# Minibinder design against a Xanthomonas DUF6776 family protein

The target is a DUF6776 family protein from Xanthomonas, possibly a single domain of it.

Target sequence: AHQPLVKGHIAALRADVAFYERLVGSTAQRKGLNAHSVQFTAEAGGTWNYSVVLTQNLNRGAISQGQLRFAVEGVRAGKLVTVSWNELHQKPDAAGQPYSFRYFQQLDGSVILPKDFTPQRVKISLSGDGAPVNQTFDWNIAGIGAGGVAHVRK

Starting binder: QSVDDVAAALFLAAFEALQQYRRRAAARPGGRGRRLRISFEEDEDTDTITLTLRVENRDPSGSLPDRTRTLTVPLRADGVRQDIAAVRSFVRDN

The two are predicted to dock like this:
Amino acid sequence: AHQPLVKGHIAALRADVAFYERLVGSTAQRKGLNAHSVQFTAEAGGTWNYSVVLTQNLNRGAISQGQLRFAVEGVRAGKLVTVSWNELHQKPDAAGQPYSFRYFQQLDGSVILPKDFTPQRVKISLSGDGAPVNQTFDWNIAGIGAGGVAHVRK
Amino acid sequence: QSVDDVAAALFLAAFEALQQYRRRAAARPGGRGRRLRISFEEDEDTDTITLTLRVENRDPSGSLPDRTRTLTVPLRADGVRQDIAAVRSFVRDN
């Protein structure tokens, strides 16, 4: 009786792990560093708060660390333009936002969009110890995040 | 083996809870509000993870206090579900 109860606990735990791995580990990049989602919330004066969730595979021994940057592509005066990380921070050489995590990390901050600019896409860049990660999210789905379309680029 | 599985379950439950919280916060009127932050501190000598959940009030006009829950989670299969439930309850209640 004692041994069957222990086996039952382990089996149930492994089923939970398999389920959660499917929830987190997308087919796009289950083996490495990934921007899982981006969320933007409008504030006054052209300011936007953002939240980026970074994930990696469930390798307990590895810490991913590096810098987050992103740019926003959209329309200004009828033309497609890209607002760089520096422009979003109104600085000529804005430092990237550091990340350092083993499981996942939420990165928060604020950026300023120019007047008369309609955002369409967010281009995220993660740079650190490994190969750079570049991902594009549609602006309309960046506020929802988890189920959103991640554009994988090679 | 089982230590890594328990840690993965805890991590993924925390991740799910974070995503649920973010969806709720995004749906709130006003566009400002409370933010959930989750952090982990591992102790490999004792095979435990200390999980800290903190809800911060970012709204300058808000009167709600910050809320914090800290869980020290032994990485054992026979107890981790209660800690996962505590994470879910904290997120649901805040």
């Amino acid at each position: 009786a004692h041994q069957p109860l222990v086996k039952g606990h382990i089996a149930a735990l492994r089923a939970d792990v398999a389920f959660y791995e499917r929830l987190v580990g997308s087919t796009a990049q289950r083996k490495g560093l990934n921007a899982h989602s981006v969320q933007f919330t409008a504030e006054a004066g052209g300011t936007w708060n953002y939240s980026v969730v970074l994930t990696q595979n469930l390798n307990r021994g590895a810490i991913s660390q590096g810098q987050l940057r992103f740019a926003v592509e959209g329309v200004r005066a009828g033309k497609l333009v890209t607002v760089s990380w520096n422009e979003l921070h109104q600085k000529p050489d804005a430092a990237g936002q550091p990340y350092s995590f083993r499981y996942f990390q939420q990165l928060d901050g604020s950026v300023i969009l120019p007047k008369d600019f309609t955002p369409q896409r967010v281009k995220i860049s993660l740079s650190g110890d490994g190969a750079p990660v570049n991902q594009t999210f549609d602006w309309n789905i960046a506020g929802i995040g988890a189920g959103g379309v991640a554009h994988v680029r090679k | 083996q089982s230590v890594d599985d328990v840690a993965a379950a805890l991590f993924l439950a925390a991740f799910e809870a974070l995503q649920q919280y973010r969806r709720r916060a995004a749906a709130r009127p006003g566009g400002r509000g409370r933010r959930l932050r989750i952090s982990f501190e591992e102790d490999e000598d004792t095979d435990t993870i200390t999980l800290t959940l903190r809800v911060e009030n970012r709204d300058p006009s808000g009167s709600l206090p910050d809320r914090t829950r800290t869980l020290t989670v032994p990485l054992r299969a026979d107890g981790v579900r209660q800690d996962i439930a505590a994470v879910r309850s904290f997120v649901r209640d805040n």

All structures and effects described here were computed for the predicted binding interface, not measured.

## Round 1: A7H

The starting design served as the reference. Its Ala7, in the first helix, only grazed the target's Tyr103. Histidine there gave a poorer predicted binder. The variant could not be placed reliably on the target, so crowding by the larger ring is only a guess.

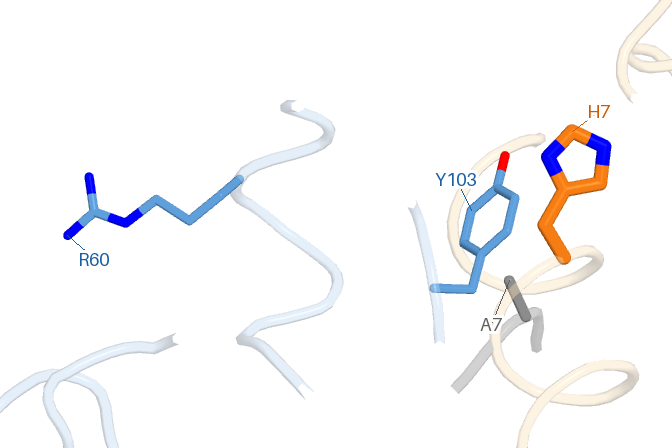
A7H near the target's Arg60 and Tyr103, with the old side chain gray, the new one orange and target residues blue. In every panel, a dashed line is a polar contact in that particular model; the text follows the consensus of the predictions, so the two can differ.

## Round 2: A13E, R35K, E42K

The binder's helical Ala13 rested on the target's Tyr20. In the binder's first strand, Arg35 formed a salt bridge with target Asp108, while Glu42 paired with target Arg60 and Arg102 and hydrogen-bonded to Tyr103. Predicted binding was greatly reduced. No dependable pose emerged. Lysine facing arginines suggests charge repulsion, though any of the swaps could have contributed.

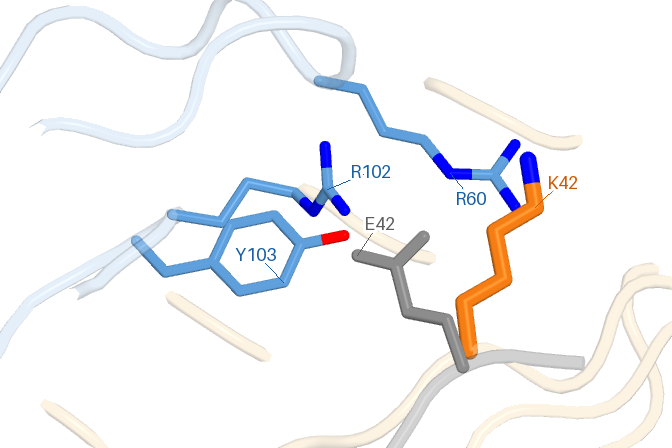
E42K laid onto the earlier pose, with the target's Arg60, Arg102 and Tyr103.

## Round 3: F11I, F15Y

In the binder's first helix, Phe11 lay against target Leu58, Tyr103 and Phe104, and Phe15 against target Val24, His36, Val53, Thr55 and Phe104. The pair was predicted to be deleterious. Ile11 kept the same partners. Tyr15 hydrogen-bonded to His36 but left Val24 and Thr55, so its hydroxyl may have cost more in packing than it returned.

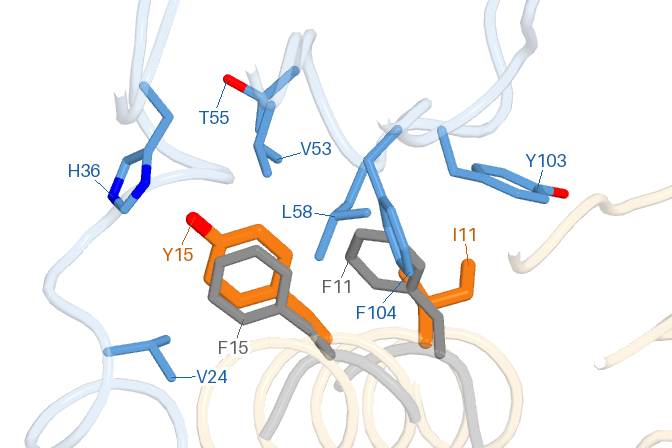
F15Y and F11I among target residues including His36, Val53, Tyr103 and Phe104.

## Round 4: A26S, R88I

The binder's Ala26 brushed target Gln39, and Arg88, in its second helix, hydrogen-bonded to target Tyr20. The modelled interaction got weaker. Neither new residue held a lasting contact, the pose shifted, and the binder's Arg81 left target Ala12. Isoleucine cannot hydrogen-bond through its side chain, which plausibly loosened the second helix's hold.

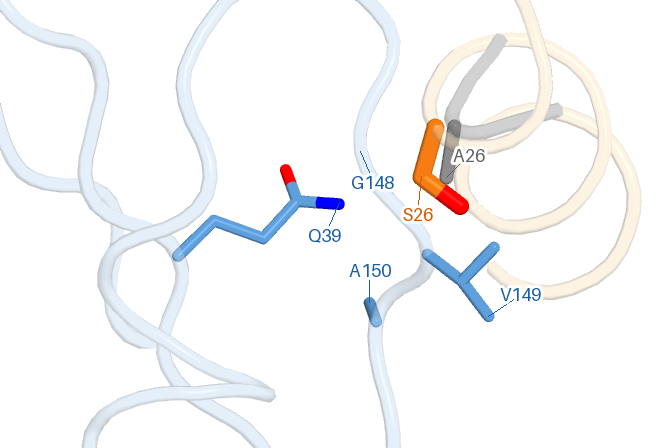
A26S near the target's Gln39 and Val149, with the old binder laid onto the new pose.

## Round 5: F15I, Q19E

The binder's Phe15 covered the target patch around Val53 and Phe104, while Gln19, a helical turn away, skimmed target His36, Ser37 and Val53. This variant was a better predicted binder and became the reference. Ile15 touched only His36 and Phe104, and Glu19 packed on His36 and hydrogen-bonded to Ser37. The binder shifted, bringing its Ala7 onto target Tyr103. The smaller side chain may have let the helix reseat, but the swaps were not tested separately.

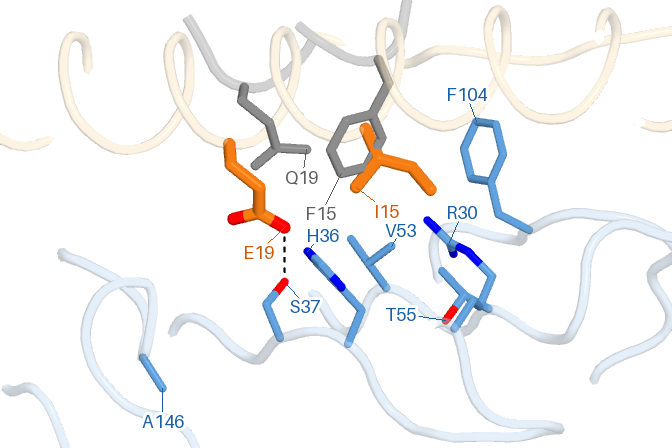
F15I and Q19E with target residues including His36, Ser37 and Phe104.

## Round 6: F11W, A26V

The binder's Phe11 now sat against target Tyr103 and Phe104, and Ala26 against target Ile144. Enlarging both was predicted to weaken binding. Trp11 found no new partners, Val26 made only glancing contact, and the binder's Glu19 stopped packing on target His36. The added bulk may have nudged the helix out of place.

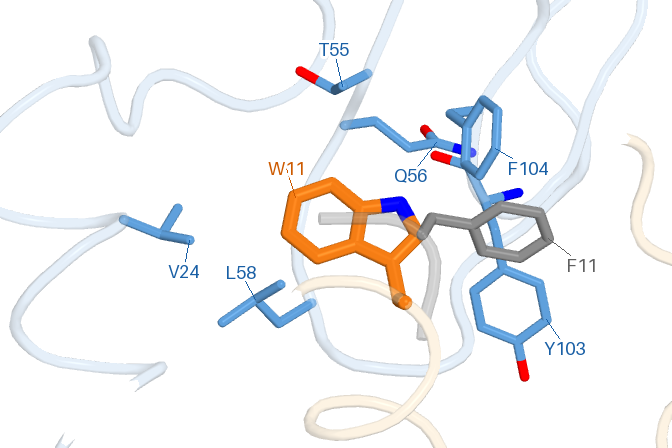
F11W with target residues including Leu58, Tyr103 and Phe104.

## Round 7: E42Q

The binder's Glu42 formed salt bridges with target Arg60 and Arg102, and both packed against and hydrogen-bonded to Tyr103. With glutamine, predicted binding was reduced. Only the hydrogen bond survived. Since glutamine is nearly the same shape but uncharged, this lone swap suggests that the negative charge mattered.

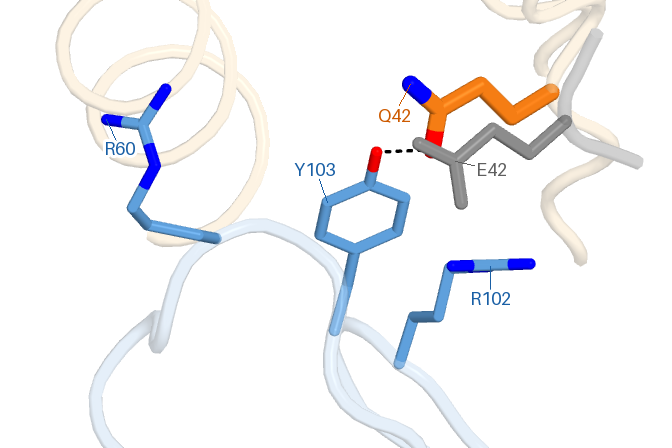
E42Q beside the target's Arg60, Arg102 and Tyr103.

## Round 8: I15P

Ile15, midway along the binder's first helix, touched target His36 and Phe104. Proline was predicted to be strongly deleterious. It kept His36 and traded Phe104 for Val53, while the binder's Ala7 and Glu19 lost packing. Proline lacks the backbone hydrogen that a helix needs, so it probably distorted this main binding element.

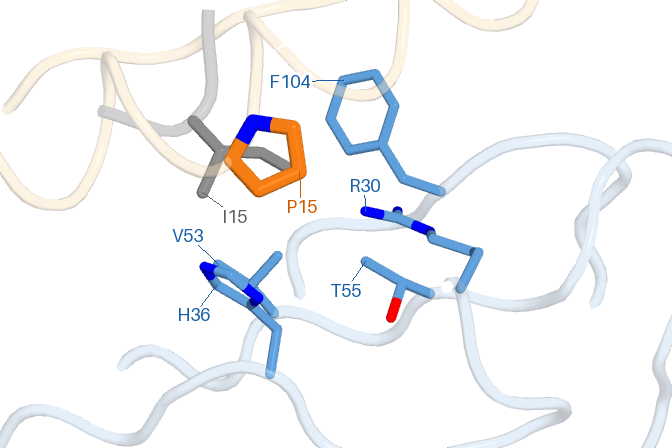
I15P with target residues including His36, Val53 and Phe104.

## Round 9: F40M

Phe40, in the binder's first strand, leaned on target Tyr103 and Phe104. Methionine made the modelled interaction much stronger, and this design became the reference. Met40 had the same partners, and the binder's Ala14 regained contact with Phe104. A flexible hydrophobic chain may fit these rings better than a rigid one, although the contacts alone do not explain so large a gain.

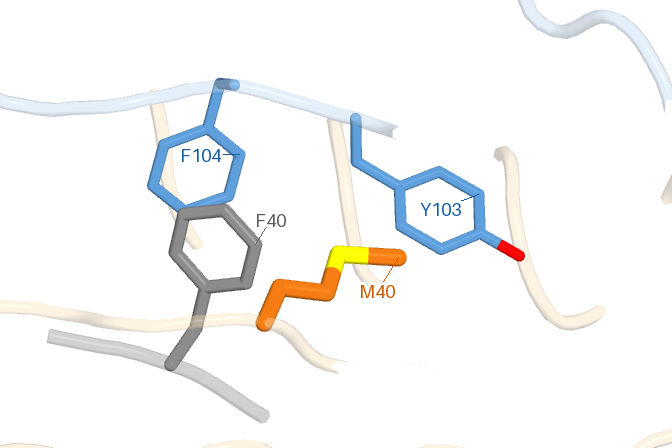
F40M against the target's Tyr103 and Phe104.

## Round 10: A8E, F11V, I38V

The binder's Ala8 hardly reached target Leu58, and Phe11 contacted target Thr55, Leu58, Tyr103 and Phe104. The binder's strand residue Ile38 packed on target Phe104 and made a backbone hydrogen bond to Gln106. Predicted binding improved, and all three swaps entered the reference.

Glu8 packed on target Leu23, hydrogen-bonded to Ser26, Thr27 and Asn57, and formed a salt bridge with Arg30. Val11 retained Tyr103 and Phe104, and Val38 kept its predecessor's contacts. The glutamate's polar network is the likeliest explanation, though the smaller valines may have helped it settle.

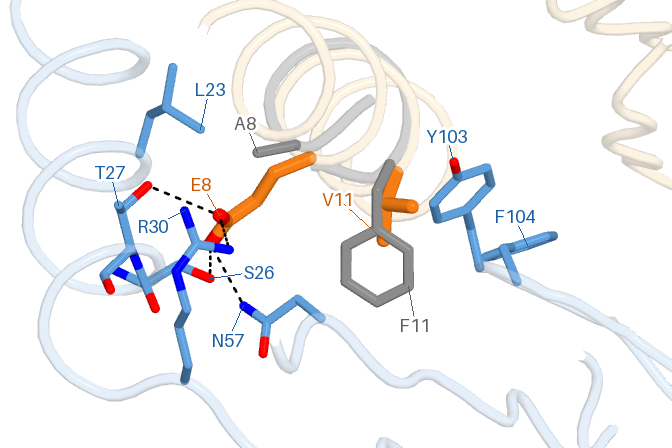
A8E and F11V near target residues including Ser26, Thr27, Arg30 and Phe104, with the old binder laid onto the new pose.

## Round 11: R22M, I84V

The binder's Arg22 lay on target Gln39, and Ile84, in its second helix, on target Phe19. Predicted binding was essentially unchanged, and the reference stayed. Met22 and Val84 kept those partners, suggesting that simple packing sufficed at both positions.

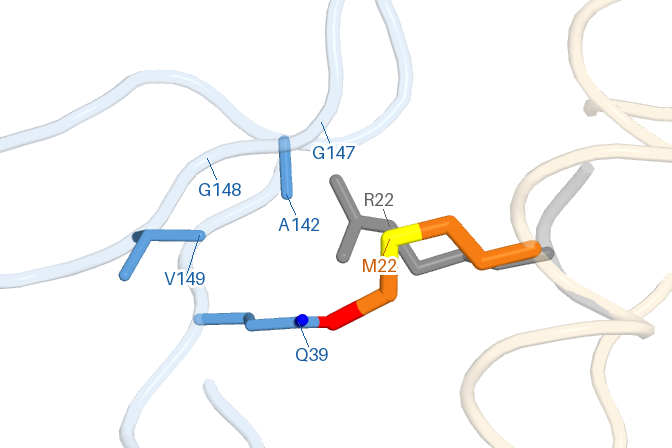
R22M with target residues including Gln39 and Val149.

## Round 12: A14V, E42D, E44T

The binder's Ala14 touched target Phe104. Its Glu42 packed on target Arg102 and Tyr103 and, like Glu44 in the following loop, formed a salt bridge with Arg102. The combination was predicted to be neutral and was not kept. Val14 still met Phe104, and Asp42 preserved its salt bridge, while Thr44 nearly lost touch with Arg102. An acid at position 42 may have been enough for that arginine.

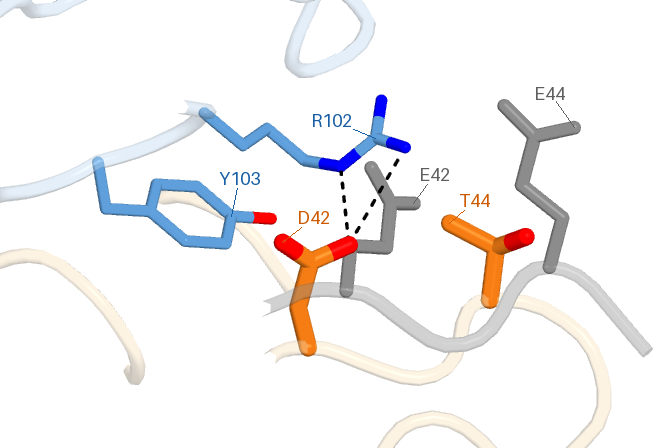
E42D and E44T beside the target's Arg102 and Tyr103.

## Round 13: R81E

Arg81, in the binder's second helix, formed a salt bridge with target Asp16. Reversing its charge gave a far poorer predicted binder. Glu81 found no stable partner, the pose moved, and even the binder's Glu8 lost contact with target Leu23 and Ser26. Repulsion from Asp16 probably dislodged an anchor for the whole pose.

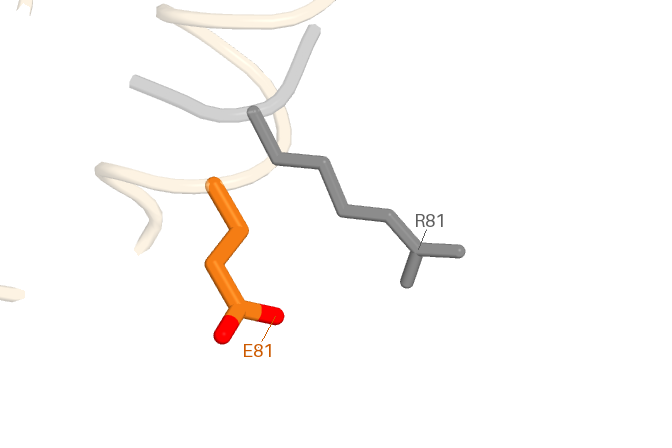
R81E with the old binder laid onto the new pose and no target residue close enough to draw.

## Round 14: V38R, I49K, I84V

The binder's Val38 packed on target Phe104 and bonded through its backbone to Gln106. Its Ile49, in the second strand, touched target Tyr103, and Ile84 touched target Phe19. These swaps were predicted to weaken binding greatly. In a shifted pose, Arg38 only grazed target Gln106 and Asp108, Lys49 came away, and Val84 stayed on Phe19. Since I84V appeared tolerated in round 11, the charges introduced at the aromatic patch were the likelier cause.

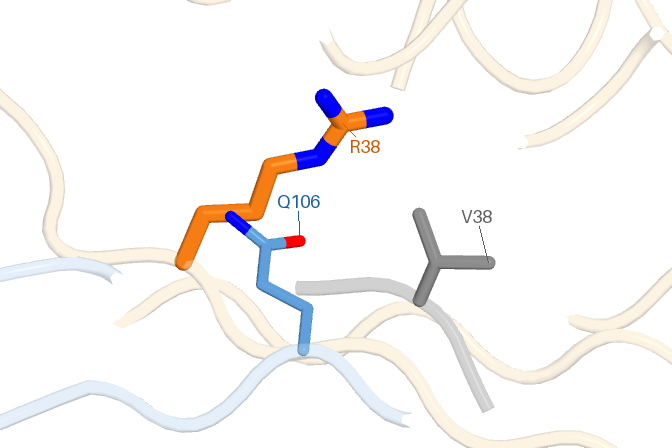
V38R near the target's Gln106, with the old binder laid onto the new pose.

## Round 15: V11L, I49L

The binder's Val11 contacted target Tyr103 and Phe104, and Ile49 also met Tyr103. With leucine at both positions, predicted binding was sharply reduced. Leu49 stayed on Tyr103, but Leu11 left it, touching target Thr55, Asn57 and Phe104 instead. The binder's Glu8 lost its bond to the backbone of target Thr27. The longer side chain may have disturbed that network, though these modest changes do not fully explain the drop.

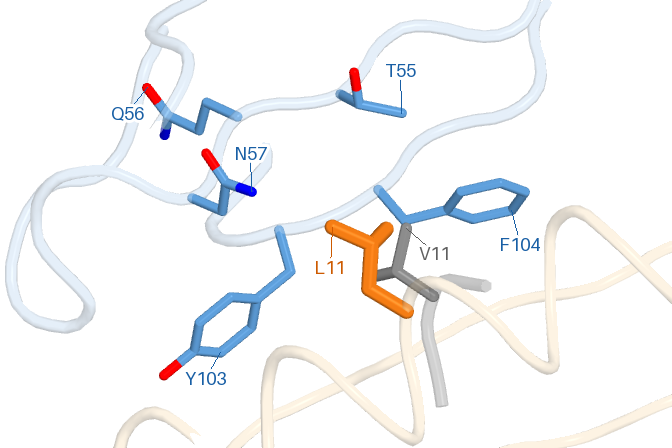
V11L with target residues including Thr55, Asn57, Tyr103 and Phe104.

## The best design and what the target wants

The round 10 design, carrying A8E, F11V, F15I, Q19E, I38V and F40M, was the best overall. It had a confidently modelled interface and was a far better predicted binder than the start.

Final binder: QSVDDVAEALVLAAIEALEQYRRRAAARPGGRGRRLRVSMEEDEDTDTITLTLRVENRDPSGSLPDRTRTLTVPLRADGVRQDIAAVRSFVRDN

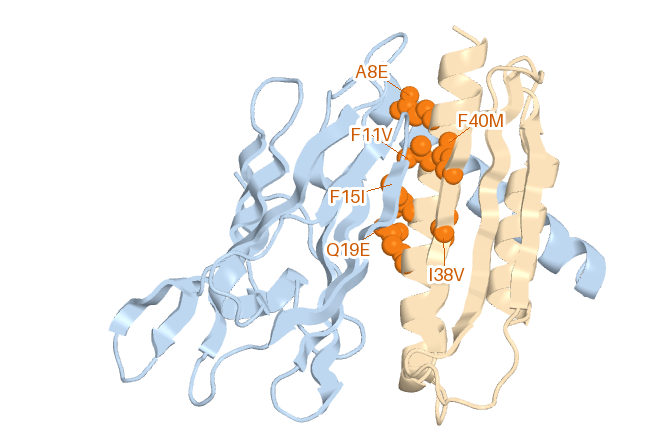
The final complex, with the target pale blue, the binder pale orange and side chains that differ from the start as orange spheres.

The predictions favor moderately sized hydrophobic side chains around the target's Tyr103 and Phe104, supplied here by the binder's Val11, Val38, Met40 and Ile49. Methionine over phenylalanine at position 40 was the clearest single gain. Nearby, the binder's Ile15 covered target His36, and the backbone of its residues 36 and 38 hydrogen-bonded to target Gln106. Its Leu12, Ala13 and Ile84 packed around target Phe19.

Around this core, the predictions favor complementary charges: glutamate at binder position 8 for the target's Ser26, Thr27, Arg30 and Asn57, an acid at 42 for target Arg102, and arginine at 81 for target Asp16. The binder's Glu19, Arg37 and Arg88 also paired with target Arg22, Asp108 and Asp16, respectively, though their individual worth was not established.

Single swaps argue against histidine at binder position 7, proline within the first helix, removing the charge at 42 and reversing it at 81. Combined swaps suggest, less firmly, avoiding positive charges at 38 and 49 and side chains larger than valine at 11.